# Design review: a minibinder for an Lrp-family regulator from Arthrobacter

The target is a DNA-binding transcriptional regulator of the Lrp family from Arthrobacter.

Target sequence: MRHLQQDGRASFSELAKALDTNRATVAAHVNALLESGEIRIVAAVHPRVLGLNCLAHVAVQLTGDPVPVLEAMEAMESPVFISQTTGPYHLAAELRMPTLASMYEQTELIRALPQVASVNVTVYERVIRSFFLGAEPKLMDLELDEYDLRLMNLLQRDGRASFAEMAAAVGLSLSACRTRVLKLINANVMQIGAIRRRADTSQAMAFGFGLSTSGIEEAVRYLEGVPGAEFIVKCFGHYNLIATVGVASLGEFNRIAGGLRQLGSVATVDTWLHADIVRERYEKPLDTLVGAIAASQLA

Starting binder: GSDSDMSEEERERERRRANLERLKAMLEIIIEALREENRKDRGAGYEERERWIRGLEDWLDIVEELLEMLD

Modelled complex:
């Protein structure tokens, strides 16, 4: 699996050769990953299209048993990502909220939990890289009708459904369905990507990096050259840049961390291991989307 | 607008191209894995894998058109 991530252009035959095996063995391994859900194709509505205009990294320091805090956070709608981490903070989450005010209210609810010692909130300014097709949506001329909304819902439920199946489900011709799907993806209303479930140490370790840098472009360029860099965001708070990097070894982690520290513009590099990813869910029920999308278009 | 705005737009386009190329490669590998399994096993699962191939080929077509639009 690591080779699929790192090559980006690997053919099936090239993968078989790199793994020193035959095509049938590679095919069996890929099929096993699909069947186990360790690889899945995901289509998700862009959070800005949903009116979720405040995104934040939230680090939580605990005083004891994490289970009550994890249960409370899993009952919330706003966390799309939750992990248990190493370091001075014990939980990390990505929260998505409509406004800064609602982000404040949500994070204060977390802070009020008895087992929480502190909360550190780092608000995103701009996502530079994501495992989705990550661009900002083109909202100025965005007009979505009932068919578009129904297709968006179907795509979130099954990103591998054929366009013939989707067309039949919503009552469109195949060509009309394809045209609408292309519109949604091209405008960045929908994002499609391949998500790998990172079971504990089965494939690769995921490390968070928090940077304080006077040269964001230098640090971003360095991280963009790192094969496992899956997430890079400019932000406000304790850090002005956060990244998530998948690595195959602690040696690789040390080389990346050391390289960042050697950049003249980088003042600090904090790191954390995502030791247990509890939630990684980007799909949003369409029932709550209709009002939010309509309001966004009228604004 | 400044030179940094133009440079940022160019960097964003290159990121978008790179992401589409990675997705294309992944789709191609998955499709071939499903086809290889269907060549050797016409029993249970054959029709399910054929359905998934058709859906993934539709996505591959979209990705290829998006790449053309960036040129």

Every structure and every binding outcome described here is computed; none has been measured.

## I30→L with E37→I

Both residues sit on the binder's first helix. I30 packs against target L34, and E37 lies against target N31. With both edits, the design outperforms the start in silico. L30 now reaches target I41 as well as L34, while I37 touches A27 and N31. Swapping a charge for a hydrophobic side chain beside A27 may help, though the two edits are not separated. Both are carried forward.

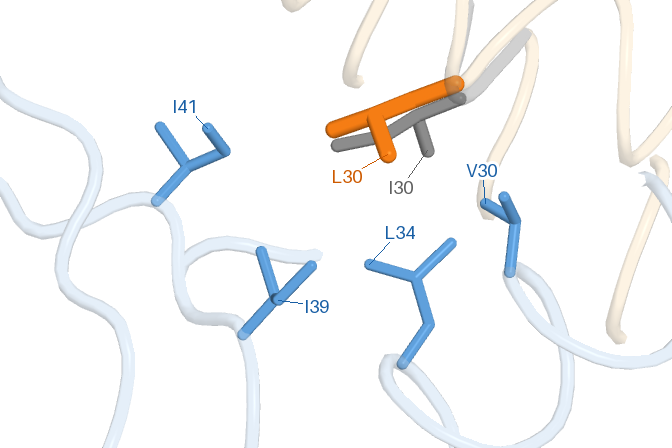
Binder edit I30→L near target V30, L34, I39 and I41, with the old side chain gray, the new one orange and the target blue. Only one of the repeated predictions is pictured each time, with dashes for its possible hydrogen bonds; some don't hold up in repeat predictions, and the text doesn't count them.

## E32→W with I62→H

On helix 1, E32 packs on target F12 and forms a salt bridge with R23. On helix 2, I62 packs on target F163 and L182. The predicted effect of this pair is strongly negative, and the model cannot place the edited binder reliably, so there are no new contacts to interpret. One plausible factor is that tryptophan gives up the charge that pairs with R23. The best design so far stands.

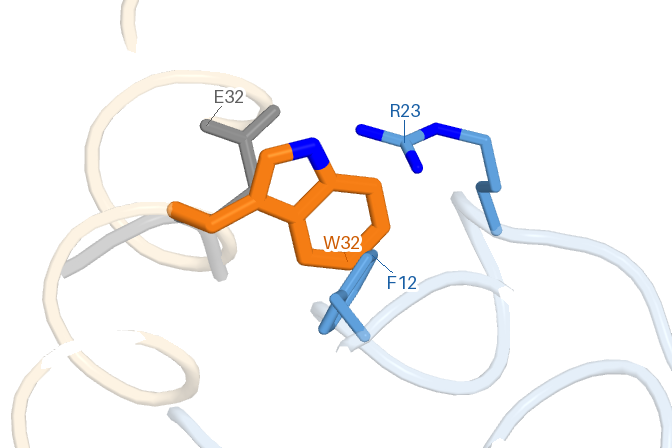
Binder edit E32→W, laid onto the earlier design's pose, beside target F12 and R23.

## E36→Q with L56→H

E36, on helix 1, packs on target A27 and pairs with R23. L56, on helix 2, only grazes target I41. This design ranks level with the best so far, and neither edit is kept. Q36 still touches R23 and A27 but has no charge to offer, while H56 gains contact with target R160. That new contact may offset the lost salt bridge.

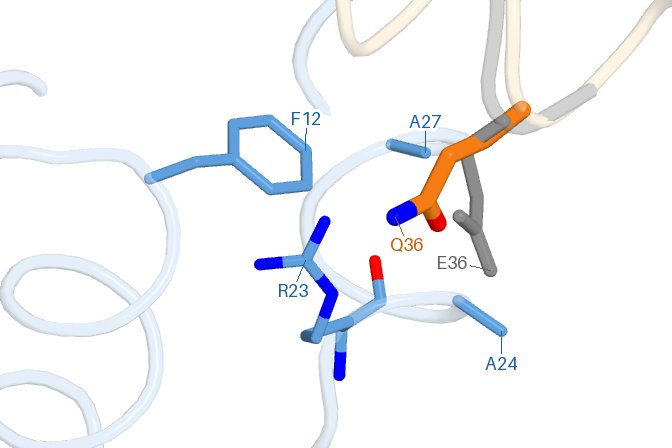
Binder edit E36→Q near target F12, R23, A24 and A27.

## R16→K with A33→L

Both edits are on helix 1, where R16 hydrogen-bonds to target N188 and A33 nestles against F12, A27 and V30. Together they are predicted to impair binding severely, and they are dropped. K16 makes only marginal contact, and L33 loses F12. Neighboring E32 and E36 also lose their packing on F12 and A27. Leucine is probably too bulky here, but the arginine change could share the blame.

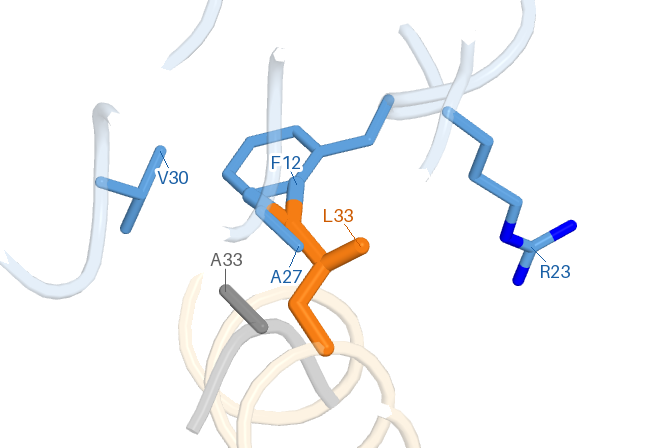
Binder edit A33→L near target F12, R23, A27 and V30.

## I29→M with R54→T

I29, on helix 1, packs on target F12 and L15; R54, on helix 2, has slight contact with S162. The design is expected to bind about as well as the best so far, which remains in place. M29 trades L15 for L4 and V30, and T54 settles against S162. Exchanging one hydrophobic side chain for another likely changes little.

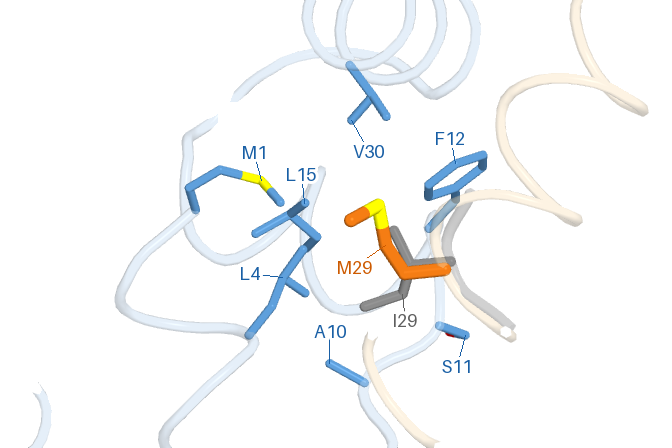
Binder edit I29→M near target M1, L4, A10, S11, F12, L15 and V30.

## R15→W with L56→Y

On helix 1, R15 packs on target I128 and forms a salt bridge with E224. L56, on helix 2, still has only slight contact with I41. With both edits, the design ranks higher than the best so far and replaces it. W15 packs on target R129 and E230, and Y56 on I41 and R160. Binder R11 takes over the salt bridge to E224, although R16 loses its bond to N188. Broad aromatic side chains probably suit these arginines, but the pair shares the credit.

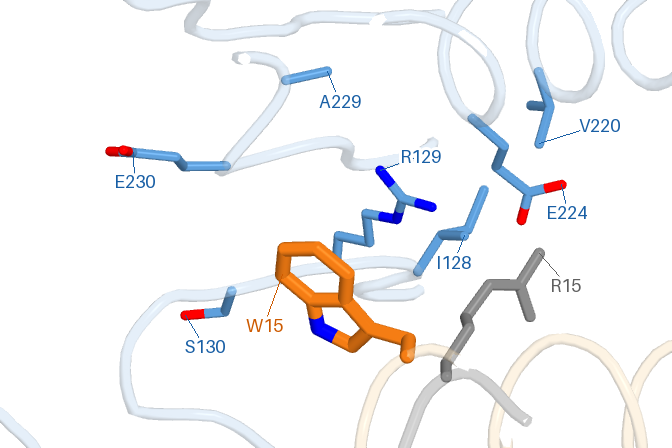
Binder edit R15→W near target I128, R129, S130, V220, E224, A229 and E230.

## S4→Q with E8→Q

S4, in the loop before helix 1, barely reaches target R221, while E8, on the helix, forms a salt bridge with R126. The predicted effect is neutral, and neither edit is kept. Q4 adds nothing clear, and Q8, lacking a charge, only brushes R126 and E217. The salt bridge at this position seems to count for little.

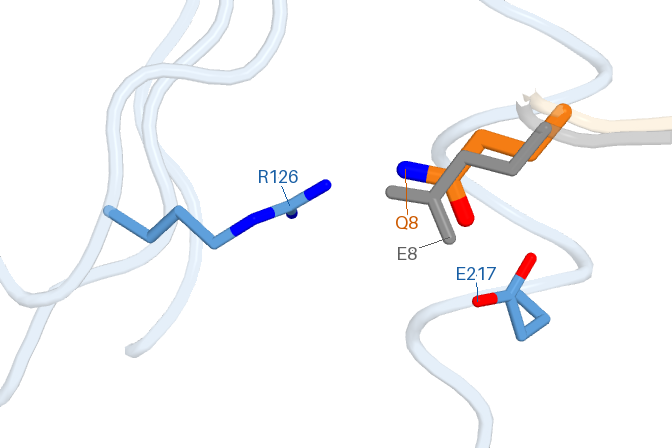
Binder edit E8→Q near target R126 and E217.

## D3→F with R54→K

D3, in the leading loop, has no steady contact with the target, and R54 on helix 2 lightly touches S162. This design neither outperforms nor underperforms the best so far in silico, so the latter stays. F3 packs on target E224 and K54 on S162. A hydrophobic ring beside a charged glutamate is probably a modest match.

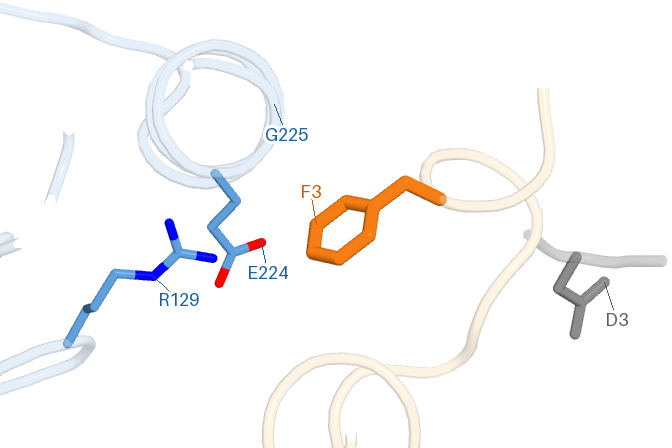
Binder edit D3→F near target R129, E224 and G225, with the old binder laid onto the new pose.

## R22→A with L23→T

These helix 1 neighbors face different patches: R22 packs on target G8, L23 on I192 and G193. The edited design is predicted to bind about as well as before, and the best so far is unchanged. A22 makes only faint contact, and T23 keeps G193 but loses I192. Small packing gains by N19, M26 and W59 may compensate.

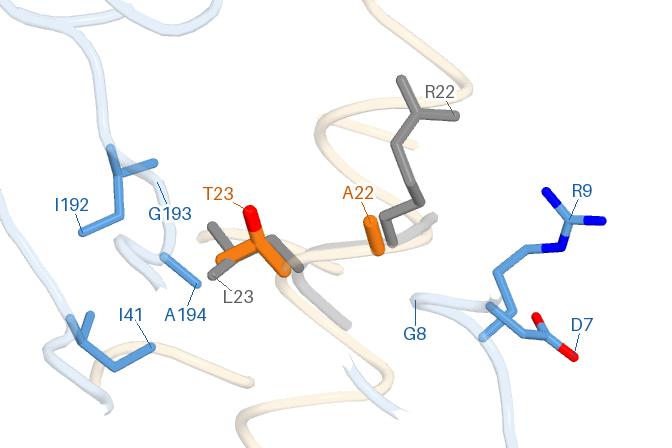
Binder edits R22→A and L23→T near target D7, G8, R9, I41, I192, G193 and A194.

## M26→A with W59→L

M26, on helix 1, packs on target I39. W59, on helix 2, covers L155, V181, I185 and I192, and its side chain hydrogen-bonds to the backbone of G159. Trimming both yields a design expected to be a stronger binder, and both edits are carried forward. A26 touches F12, and L59 keeps only I192. Elsewhere, the side chains of R16 and N19 gain hydrogen bonds to the target's backbone, at N186 and at S130 and F132. Those may account for the gain; the contacts at the edited positions do not.

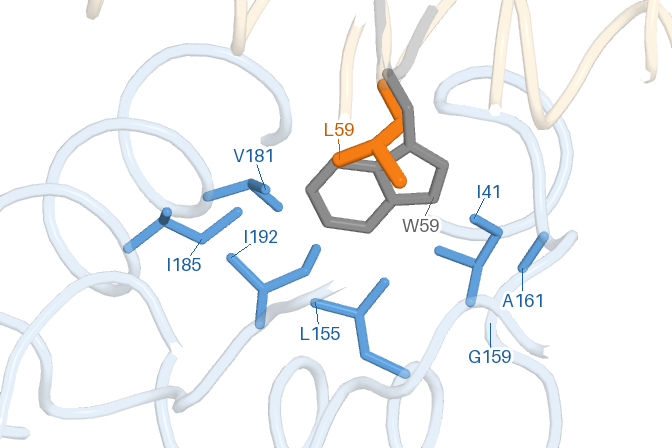
Binder edit W59→L near target I41, L155, G159, A161, V181, I185 and I192.

## I62→P with L66→S

Both residues are on helix 2. I62 packs on target F163, R178 and L182; L66 packs on L182, I185 and N186. The edited design underperforms the best so far in silico and is set aside. P62 loses R178, S66 keeps only a hydrogen bond to N186, and N19 loses its backbone partners. Proline fits poorly inside a helix, a likely but unisolated cause.

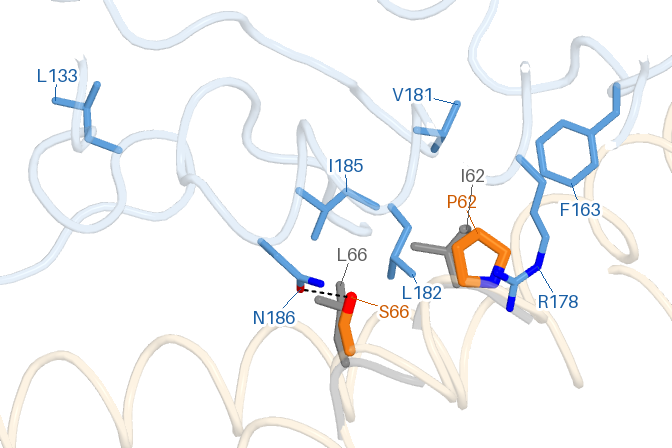
Binder edits I62→P and L66→S near target L133, F163, R178, V181, L182, I185 and N186.

## L34→Y with I62→F

Binder L34, on helix 1, has slight contact with target N31, while I62 on helix 2 packs on F163, R178 and L182. This pair ranks far lower, and the best design so far holds. Yet Y34 now packs on target L34, and F62 adds V181 and I185. The local contacts therefore do not explain the drop; the loss of the R16 and N19 hydrogen bonds may contribute.

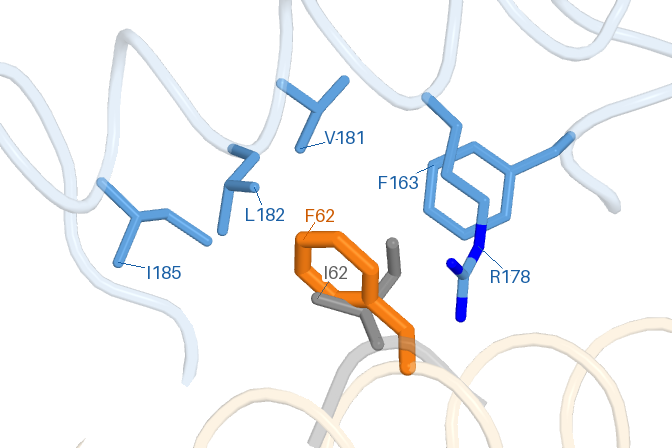
Binder edit I62→F near target F163, R178, V181, L182 and I185.

## W15→L with Y56→V

W15, on helix 1, packs on target R129, S130 and E230, and its side chain hydrogen-bonds to the backbone of S130. Y56, on helix 2, packs on R160. Replacing both is expected to give a much weaker binder, so both aromatics stay. L15 and V56 make only marginal contacts, and N19 loses its bond to S130. Smaller aliphatic side chains probably cannot replace the aromatic surface.

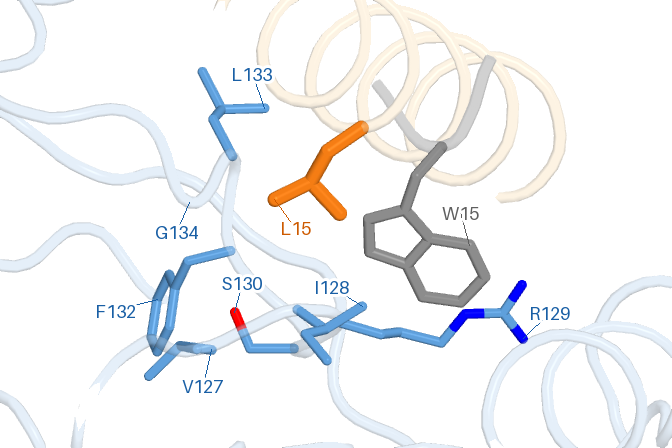
Binder edit W15→L near target V127, I128, R129, S130, F132, L133 and G134.

## I29→A with E36→K

On helix 1, I29 packs on target F12, L15, A16 and V30, while E36 packs on A27 and pairs with R23. The design is predicted to match the best so far, without displacing it. A29 keeps only F12. K36 forms a salt bridge with target D20 instead, and hydrogen-bonds to the backbone of A16. One charge pair replacing another may balance the lost packing.

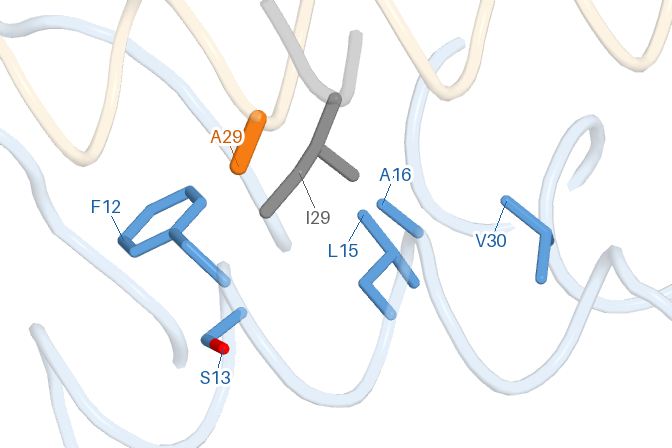
Binder edit I29→A near target F12, S13, L15, A16 and V30.

## The best design overall

The best design carries I30→L, E37→I, R15→W, L56→Y, M26→A and W59→L, and is predicted to be a far stronger binder than the start.

Final binder: GSDSDMSEEEREREWRRANLERLKAALEILIEALREINRKDRGAGYEERERWIRGYEDLLDIVEELLEMLD

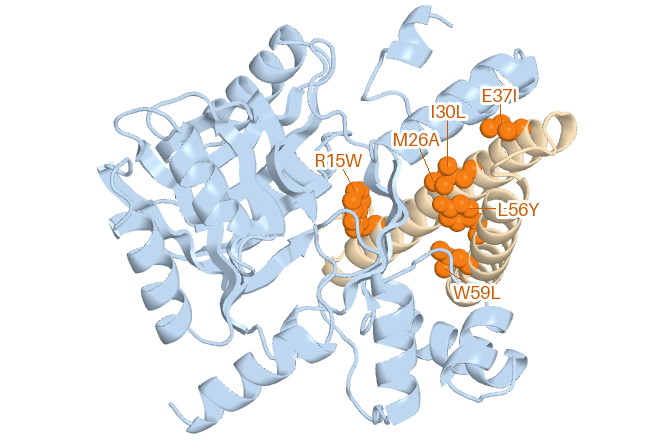
The whole complex, with the target pale blue, the binder pale orange and the side chains changed from the start as orange spheres.

## What this target wants from a binder

The predictions favor a broad aromatic at position 15, against target R129, S130 and E230. An aromatic at 56, over R160, was tested only alongside it. They also favor hydrophobic side chains at 30 and 37, near L34, I41 and A27, and the smaller A26 and L59, though each pair was tested together.

On helix 2, I62 and L66 meet a largely hydrophobic patch around F163, L182 and I185. Histidine, proline and phenylalanine at 62 all appear in lower-ranked designs, always with a second edit, so isoleucine is the safer choice. Nearby, D61 and E65 pair with target R178, and R51 with D158 and E165; these were never varied.

On helix 1, it seems wise to keep A33 small, R16 as arginine and E32 acidic, though no edit there was tested alone. Positions 8, 23, 29 and 36 look tolerant. The main things to avoid are losing the aromatic pair at 15 and 56, and assuming that more contact means better predicted binding.